The target was an HTH GntR-type domain-containing protein, and the sequence used may represent one domain of it.

Target sequence: MTLPDNGKPLFVQVAEMIENSIIDGSLPEEGQAPSTNELAAFHRINPATAAKGLGQLVSDGILYKRRGIGMFVATGAREMLRGRRRENFARQYLDPLVTEADKLGIGVDELAAMIGGYRHAHAPSPTEQTSPTEWKEAR

Starting minibinder, 67 residues: ESFRDFARRFGDSRYALYFMYQFLRAFGTADEVREFIRYIRDNRRRYPEEEVELYLRLARKLLRRLQ

Computed backbone of the complex, before any changes:
């Protein structure tokens, strides 16, 4: 899987993919992370780049090493990552949203209604109304 | 690269379900996610039950988003 060109160093992107996996539950706490070589093969990148990405997560306390076995997701890592993402939510997502809404002349009441409608469509209901075609057409 | 071609490359890894799920999350169609769900059910004995239940849950959630 080729990593997107988003201006971030490749090792940062590897680290973010692992973090996203921890947050979404596909890589459980106390579970073993894929090896440096497995990640390098999957992303088609240099093993040293994958090692640097994993090393950052170890340094941050998100992963821990078991000598001779590999790296594991630390207990509490999911909540630690979720906390960091919540702290940065406004800057990462709300600022761009409000900026674009201002450009398009979307006032605060209209924006709030759009957000409320969007969340309602993704509540626990059939996915028919959220088909990929409808998403592309609405955007 | 189709999901089947991808699955053949990583199917023997102890992280097979993890990598298949990551591929489908990035590039998968609803039909391919249904194929993954069928694969998990047909190969249930190859994987720990906890892992089977996890990826069935994740795959069903992904399918709902794609439909």
């Amino acid at each position: 899987m080729t990593l997107p060109d988003n201006g971030k160093p490749l090792f940062v992107q590897v680290a973010e993919m692992i973090e996203n996996s921890i947050i979404d539950g596909s890589l459980p706490e106390e579970g073993q992370a894929p090896s440096t070589n497995e990640l390098a093969a999957f992303h088609r990148i240099n093993p040293a780049t994958a090692a640097k990405g994993l090393g950052q997560l170890v340094s941050d306390g998100i992963l821990y090493k078991r000598r001779g076995i590999g790296m594991f997701v630390a207990t509490g890592a999911r909540e630690m990552l979720r906390g960091r993402r919540r702290e940065n939510f406004a800057r990462q997502y709300l600022d761009p949203l409000v900026t674009e809404a201002d450009k398009l002349g979307i006032g605060v009441d209209e924006l709030a209604a759009m957000i409320g409608g969007y969340r309602h469509a993704h509540a626990p209901s059939p996915t028919e109304q959220t088909s990929p075609t409808e998403w592309k057409e609405a955007r | 690269e189709s999901f089947r071609d991808f699955a053949r490359r990583f199917g023997d890894s102890r992280y097979a379900l993890y990598f298949m799920y990551q591929f489908l999350r990035a590039f998968g169609t609803a039909d391919e996610v249904r194929e993954f769900i069928r694969y998990i059910r047909d190969n249930r004995r190859r994987y720990p039950e906890e892992e089977v239940e996890l990826y069935l849950r994740l795959a069903r959630k992904l399918l709902r988003r794609l439909q």

The site comprised two target helices, one bearing Ser21 and the other Glu38 and Phe42, and the intervening loop, including Ser26, Leu27, Gln32 and Pro34. The binder met it mainly through helix 2 and the preceding loop, flanked by helices 1 and 4. No experiments underlie these structures or binding outcomes; all are predictions. Each candidate carried binder mutations made on the incumbent, the best design so far, and was compared with it.

## Candidate 1: E1W

E1W replaced the binder's N-terminal glutamate, which formed a salt bridge with target Arg44. Predicted binding was impaired. The variant could not be placed reliably, but the lost charge pairing was a plausible cause.

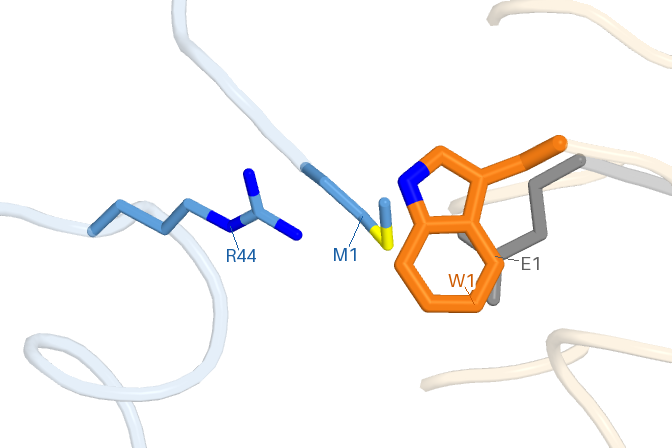
E1W is shown near target Met1 and Arg44, with the old side chain gray, the new one orange and target residues blue. Dashes in these pictures mark polar contacts in a single prediction; only those that persist from model to model count as bonds in the text.

## Candidate 2: Q67L

Binder Gln67, at the C-terminus, only grazed target Glu128, Ser131 and Pro132. With Q67L, the modelled association seemed to hold. The pose shifted and leucine found no lasting partner, suggesting that those contacts mattered little.

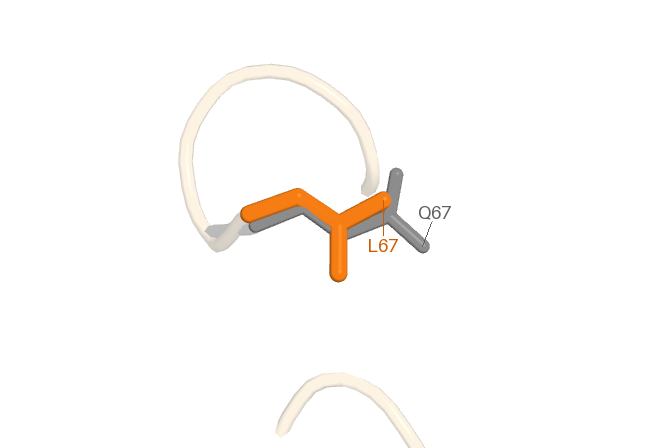
Q67L is shown with the old binder laid onto the new pose and no target residue close enough to draw.

## Candidate 3: R65Q

Arg65, in binder helix 4, had no persistent target contact. The prediction was that recognition would continue essentially unaltered should R65Q be made. Glutamine was likewise unengaged, although a shifted pose brought binder Arg64 against target Ser125.

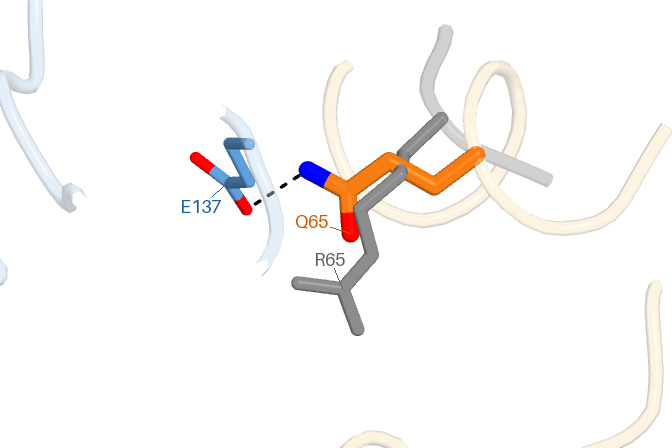
R65Q is shown with target Glu137.

## Candidate 4: Y55A

Tyr55, in binder helix 4, lay against target Ser26 and hydrogen-bonded to its backbone. Y55A appeared to impair computed binding. No dependable pose emerged, perhaps because alanine offers neither the ring nor the hydroxyl that engaged this loop.

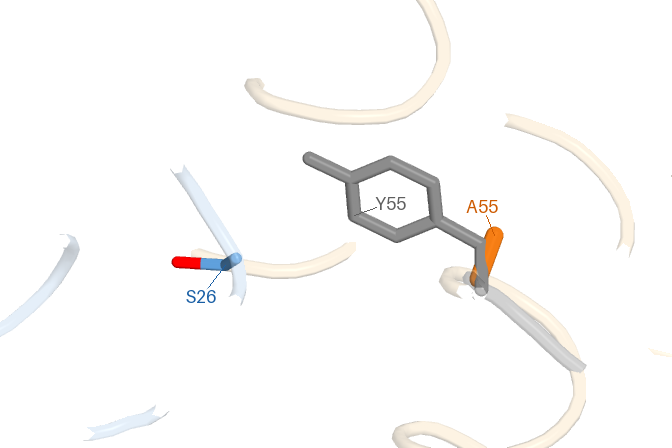
Y55A is shown with target Ser26, the variant laid onto the earlier design's pose.

## Candidate 5: F19L

Phe19, in binder helix 2, rested on target Pro34, Glu38 and Phe42. The predicted effect of F19L was a large reduction in target engagement. Its placement was uncertain, but the smaller leucine probably could not cover the surface spanned by the flat ring.

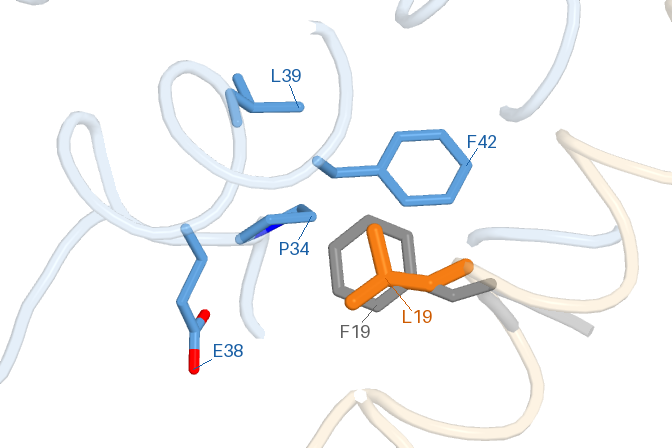
F19L is shown with target Pro34, Glu38, Leu39 and Phe42.

## Candidate 6: Y55G+L63Q

Y55G+L63Q replaced the tyrosine that engaged target Ser26 and a helix 4 leucine without stable target contacts. Modelled binding was impaired, and the complex could not be confidently positioned. Loss of the tyrosine could explain this, as with Y55A, although neither mutation was isolated.

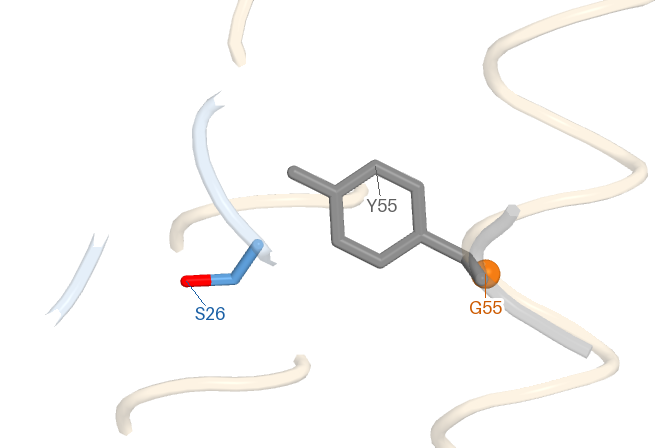
Y55G is shown with target Ser26.

## Candidate 7: Y18L

Tyr18, in binder helix 2, hydrogen-bonded to target Ser21 and contacted target Ser21, Ser26, Leu27 and Pro34. With Y18L, the predicted association seemed to hold, and the starting design remained the incumbent. Leucine kept only the packing against target Ser21 and Leu27. New contacts in a shifted pose, including a hydrogen bond from binder Gln22 to target Asp24, may have offset the losses.

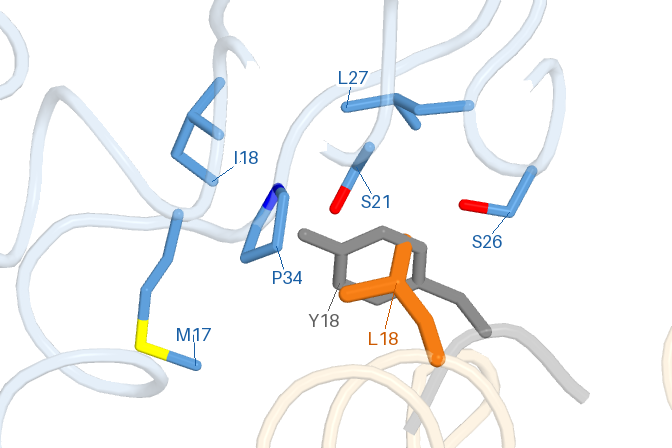
Y18L is shown with target Met17, Ile18, Ser21, Ser26, Leu27 and Pro34.

## Candidate 8: Y15N+Y18W

Y15N+Y18W changed the same tyrosine together with binder loop residue Tyr15, which hydrogen-bonded to the backbone of target Gln32 and Ala33 and lay against both, as well as target Pro34 and Glu38. Recognition was predicted to improve greatly should both be made, and this candidate became the incumbent.

In a shifted pose, binder Trp18 retained its predecessor's contacts, including the hydrogen bond, and added target Met17, Ile18 and Leu39. Binder Asn15 kept the bond to target Gln32 and the packing against Pro34. The larger indole plausibly filled a hydrophobic recess better, but the gain could not be assigned to either mutation alone.

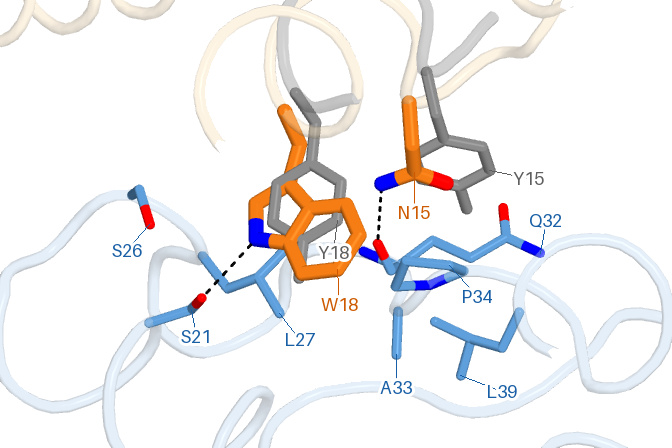
Y15N+Y18W is shown with target Ser21, Ser26, Leu27, Gln32, Ala33, Pro34 and Leu39.

## Candidate 9: L54R

Leu54, in binder helix 4, touched target Gly25 and Ser26. L54R appeared to improve predicted binding and was carried forward. Arginine lay along target Ser26 and Pro28 without forming a salt bridge, so its length and polar tip may simply have suited this loop better.

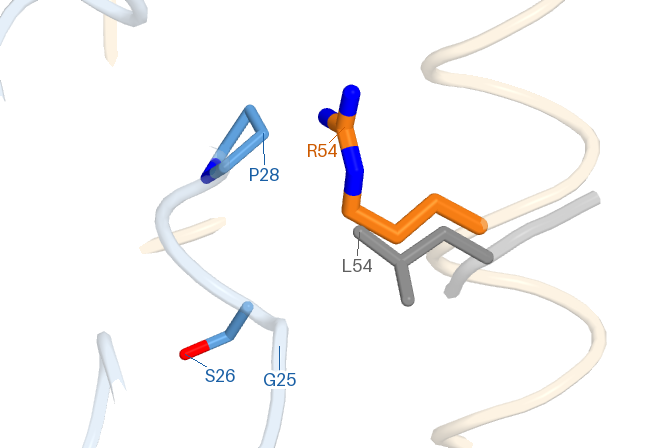
L54R is shown with target Gly25, Ser26 and Pro28.

## Candidate 10: F23I

Phe23, in binder helix 2, only brushed target Met1 and Phe42. The computed effect of F23I was sharply reduced engagement. Isoleucine contacted target Phe42, but binder Phe10 lost that contact, and the hydrogen bonds of binder Ser13 and Asn15 were lost or redirected. The ring may therefore have held neighbouring interface residues in place.

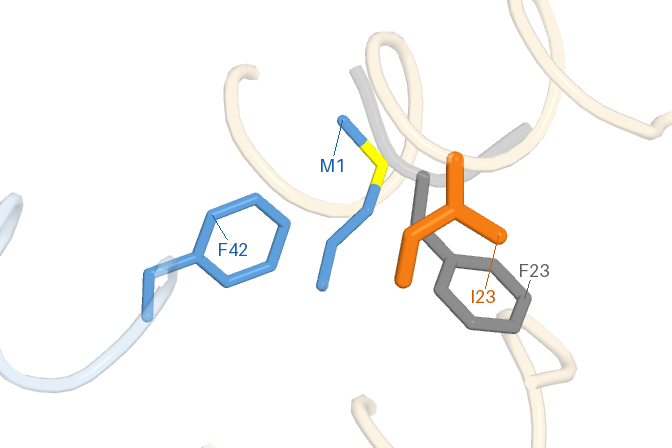
F23I is shown with target Met1 and Phe42.

## Candidate 11: W18F

W18F replaced the indole that spanned both target helices and their connecting loop and hydrogen-bonded to target Ser21. Predicted binding was impaired. Phenylalanine reached only target Met17, Ser21 and Pro34, without the hydrogen bond. Since Y18L had shed that bond at little cost, tryptophan's reach was the likelier advantage.

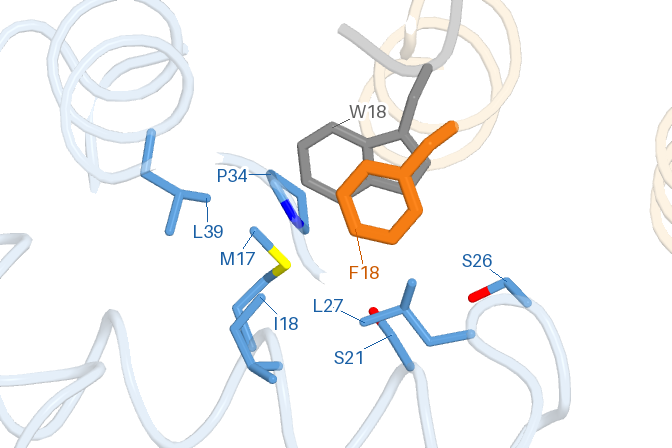
W18F is shown with target Met17, Ile18, Ser21, Ser26, Leu27, Pro34 and Leu39.

## Candidate 12: R25L

Arg25, in binder helix 2, formed a salt bridge with target Asp24. With R25L, the computed association seemed to hold, and the incumbent stayed. Leucine scarcely reached the aspartate, suggesting that the bridge contributed little, as is common where water competes for the charges.

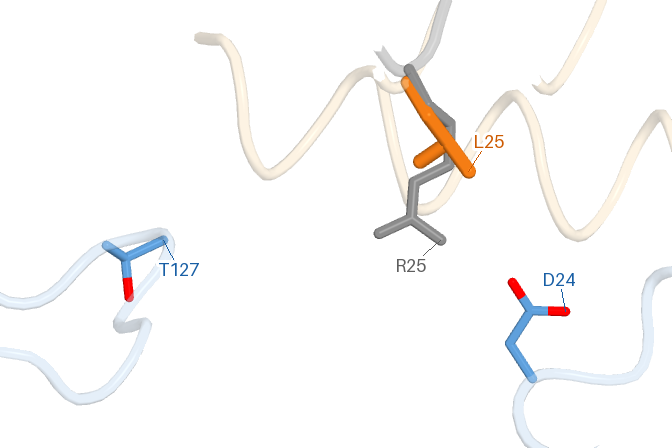
R25L is shown with target Asp24 and Thr127.

## Candidate 13: N15M

Binder Asn15 hydrogen-bonded to the backbone of target Gln32 and touched target Pro34. Recognition was expected to deteriorate should N15M be made. Methionine kept the proline contact, but binder Phe19 lost its own. The backbone bond also disappeared, suggesting that this loop position needed a polar group.

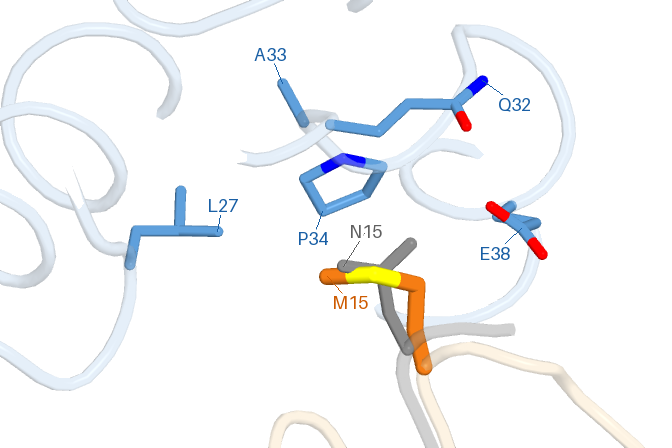
N15M is shown with target Leu27, Gln32, Ala33, Pro34 and Glu38.

## Candidate 14: Q22L+K61Q

Gln22, in binder helix 2, contacted target Met17 and Phe42 and hydrogen-bonded to target Ser21, while Lys61, in binder helix 4, had no consistent partner. Q22L+K61Q appeared to impair modelled binding severely. Leucine met target Met1, Met17 and Phe42, and binder Gln61 was unengaged. The lost hydrogen bond was a likely cause, though the mutations were not separated.

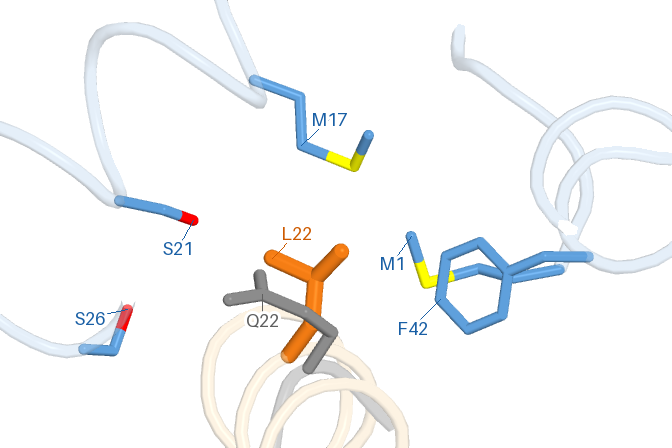
Q22L is shown with target Met1, Met17, Ser21, Ser26 and Phe42.

## Candidate 15: Q67S

In this incumbent, the binder's terminal Gln67 made no sustained target contact. Q67S left predicted engagement comparable and was not retained. Serine was equally free, again suggesting an uninvolved terminus.

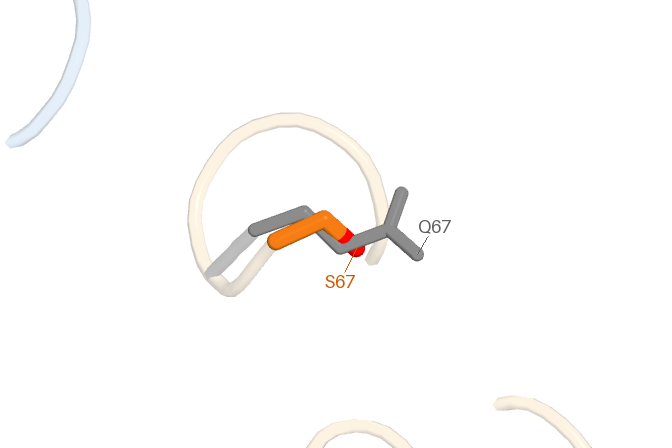
Q67S is shown with no target residue near enough to draw.

## Candidate 16: F19Y

F19Y added a hydroxyl to the binder ring seated on target Pro34, Glu38 and Phe42. Computed binding was greatly impaired. Tyrosine kept only target Phe42, the pose shifted, and binder Asn15 lost target Gln32 and Pro34. The site apparently could not accommodate the extra polar group.

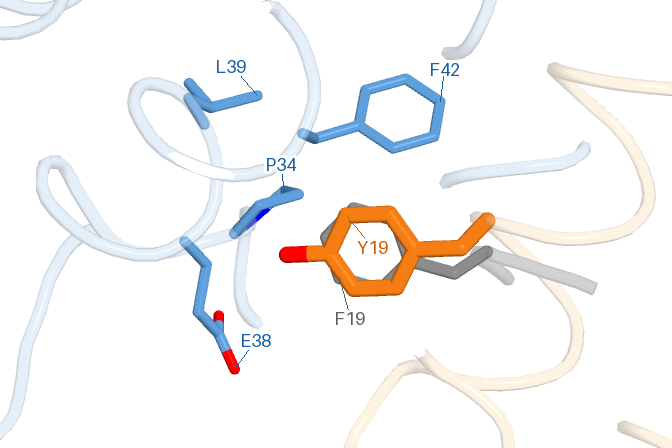
F19Y is shown with target Pro34, Glu38, Leu39 and Phe42.

## Candidate 17: F6V

Phe6, in binder helix 1, leaned on target Phe42. With F6V, the predicted association seemed to improve, giving a new incumbent. Valine hardly touched that residue, but binder Glu1 and Arg9 gained hydrogen bonds to the backbone of target Met1 and Ala41, respectively. Reduced bulk may have let helix 1 settle more favorably.

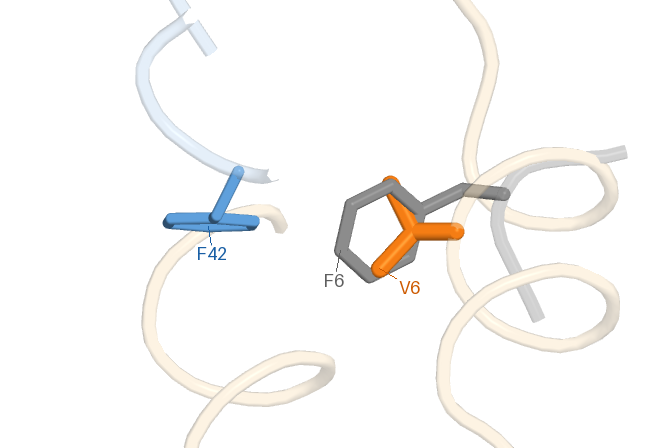
F6V is shown with target Phe42.

## Candidate 18: K61Y

Binder Lys61 now lay against target Glu128 and Thr130, hydrogen-bonding to the latter. K61Y appeared to have little effect on modelled binding and was not kept. Tyrosine met target Pro126 instead, suggesting that these peripheral contacts were interchangeable.

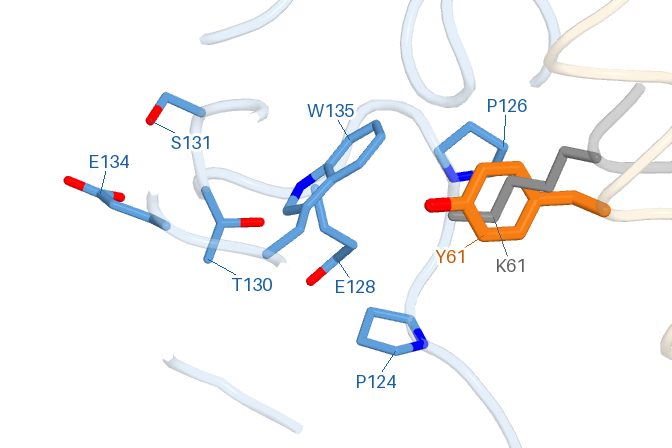
K61Y is shown with target residues including Pro126, Glu128 and Thr130.

## Candidate 19: F19H+K61G

F19H+K61G replaced the ring on target Pro34, Glu38 and Phe42 and the lysine on target Glu128 and Thr130. Recognition was predicted to deteriorate greatly should both be made. Histidine lost target Pro34, and glycine held no target contact. A smaller, more polar ring probably fitted poorly, consistent with the other position 19 variants, although glycine might also have destabilized helix 4.

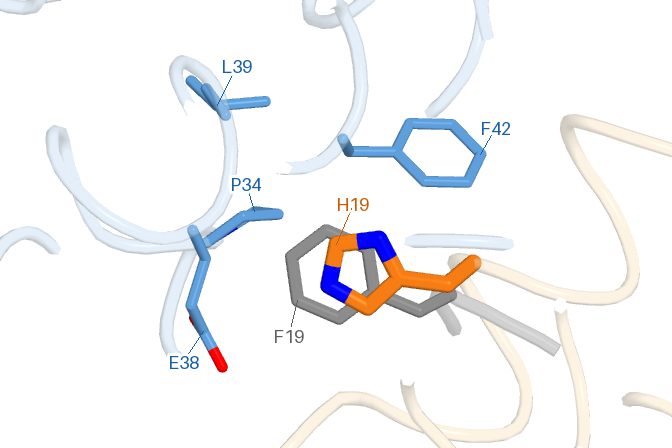
F19H is shown with target Pro34, Glu38, Leu39 and Phe42.

## Design preferences of the target

The best design was candidate 17, carrying F6V+Y15N+Y18W+L54R. It ranked far above the start in predicted binding, with a confidently modelled interface.

Final sequence: ESFRDVARRFGDSRNALWFMYQFLRAFGTADEVREFIRYIRDNRRRYPEEEVERYLRLARKLLRRLQ

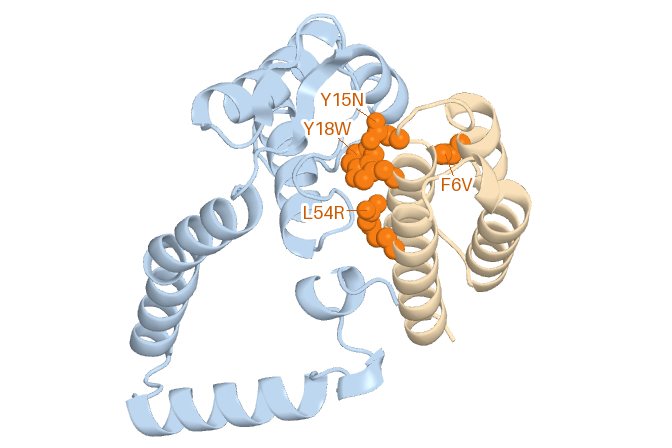
The final complex is shown with the target pale blue, the binder pale orange and side chains differing from the start as orange spheres.

The predictions favored an aromatic core on binder helix 2: tryptophan at position 18, reaching target Met17, Ile18 and Leu39, and phenylalanine at 19, covering target Pro34, Glu38 and Phe42, with binder Phe23 as probable support. Around this core they favored hydrogen-bonding side chains, namely binder Asn15 and Tyr55 for the backbone of target Gln32 and Ser26 and, less certainly, binder Gln22 for target Ser21. On the binder's flanks, the smaller valine was preferred at 6, arginine at 54, and glutamate over tryptophan at 1, while positions 25, 61, 65 and 67 tolerated the single mutations tried. The changes to avoid, on these predictions, were shrinking binder Trp18, making Phe19 smaller or more polar, removing the rings at 23 or 55, and exchanging the hydrogen-bonding residues at 15 and probably 22 for hydrophobic ones.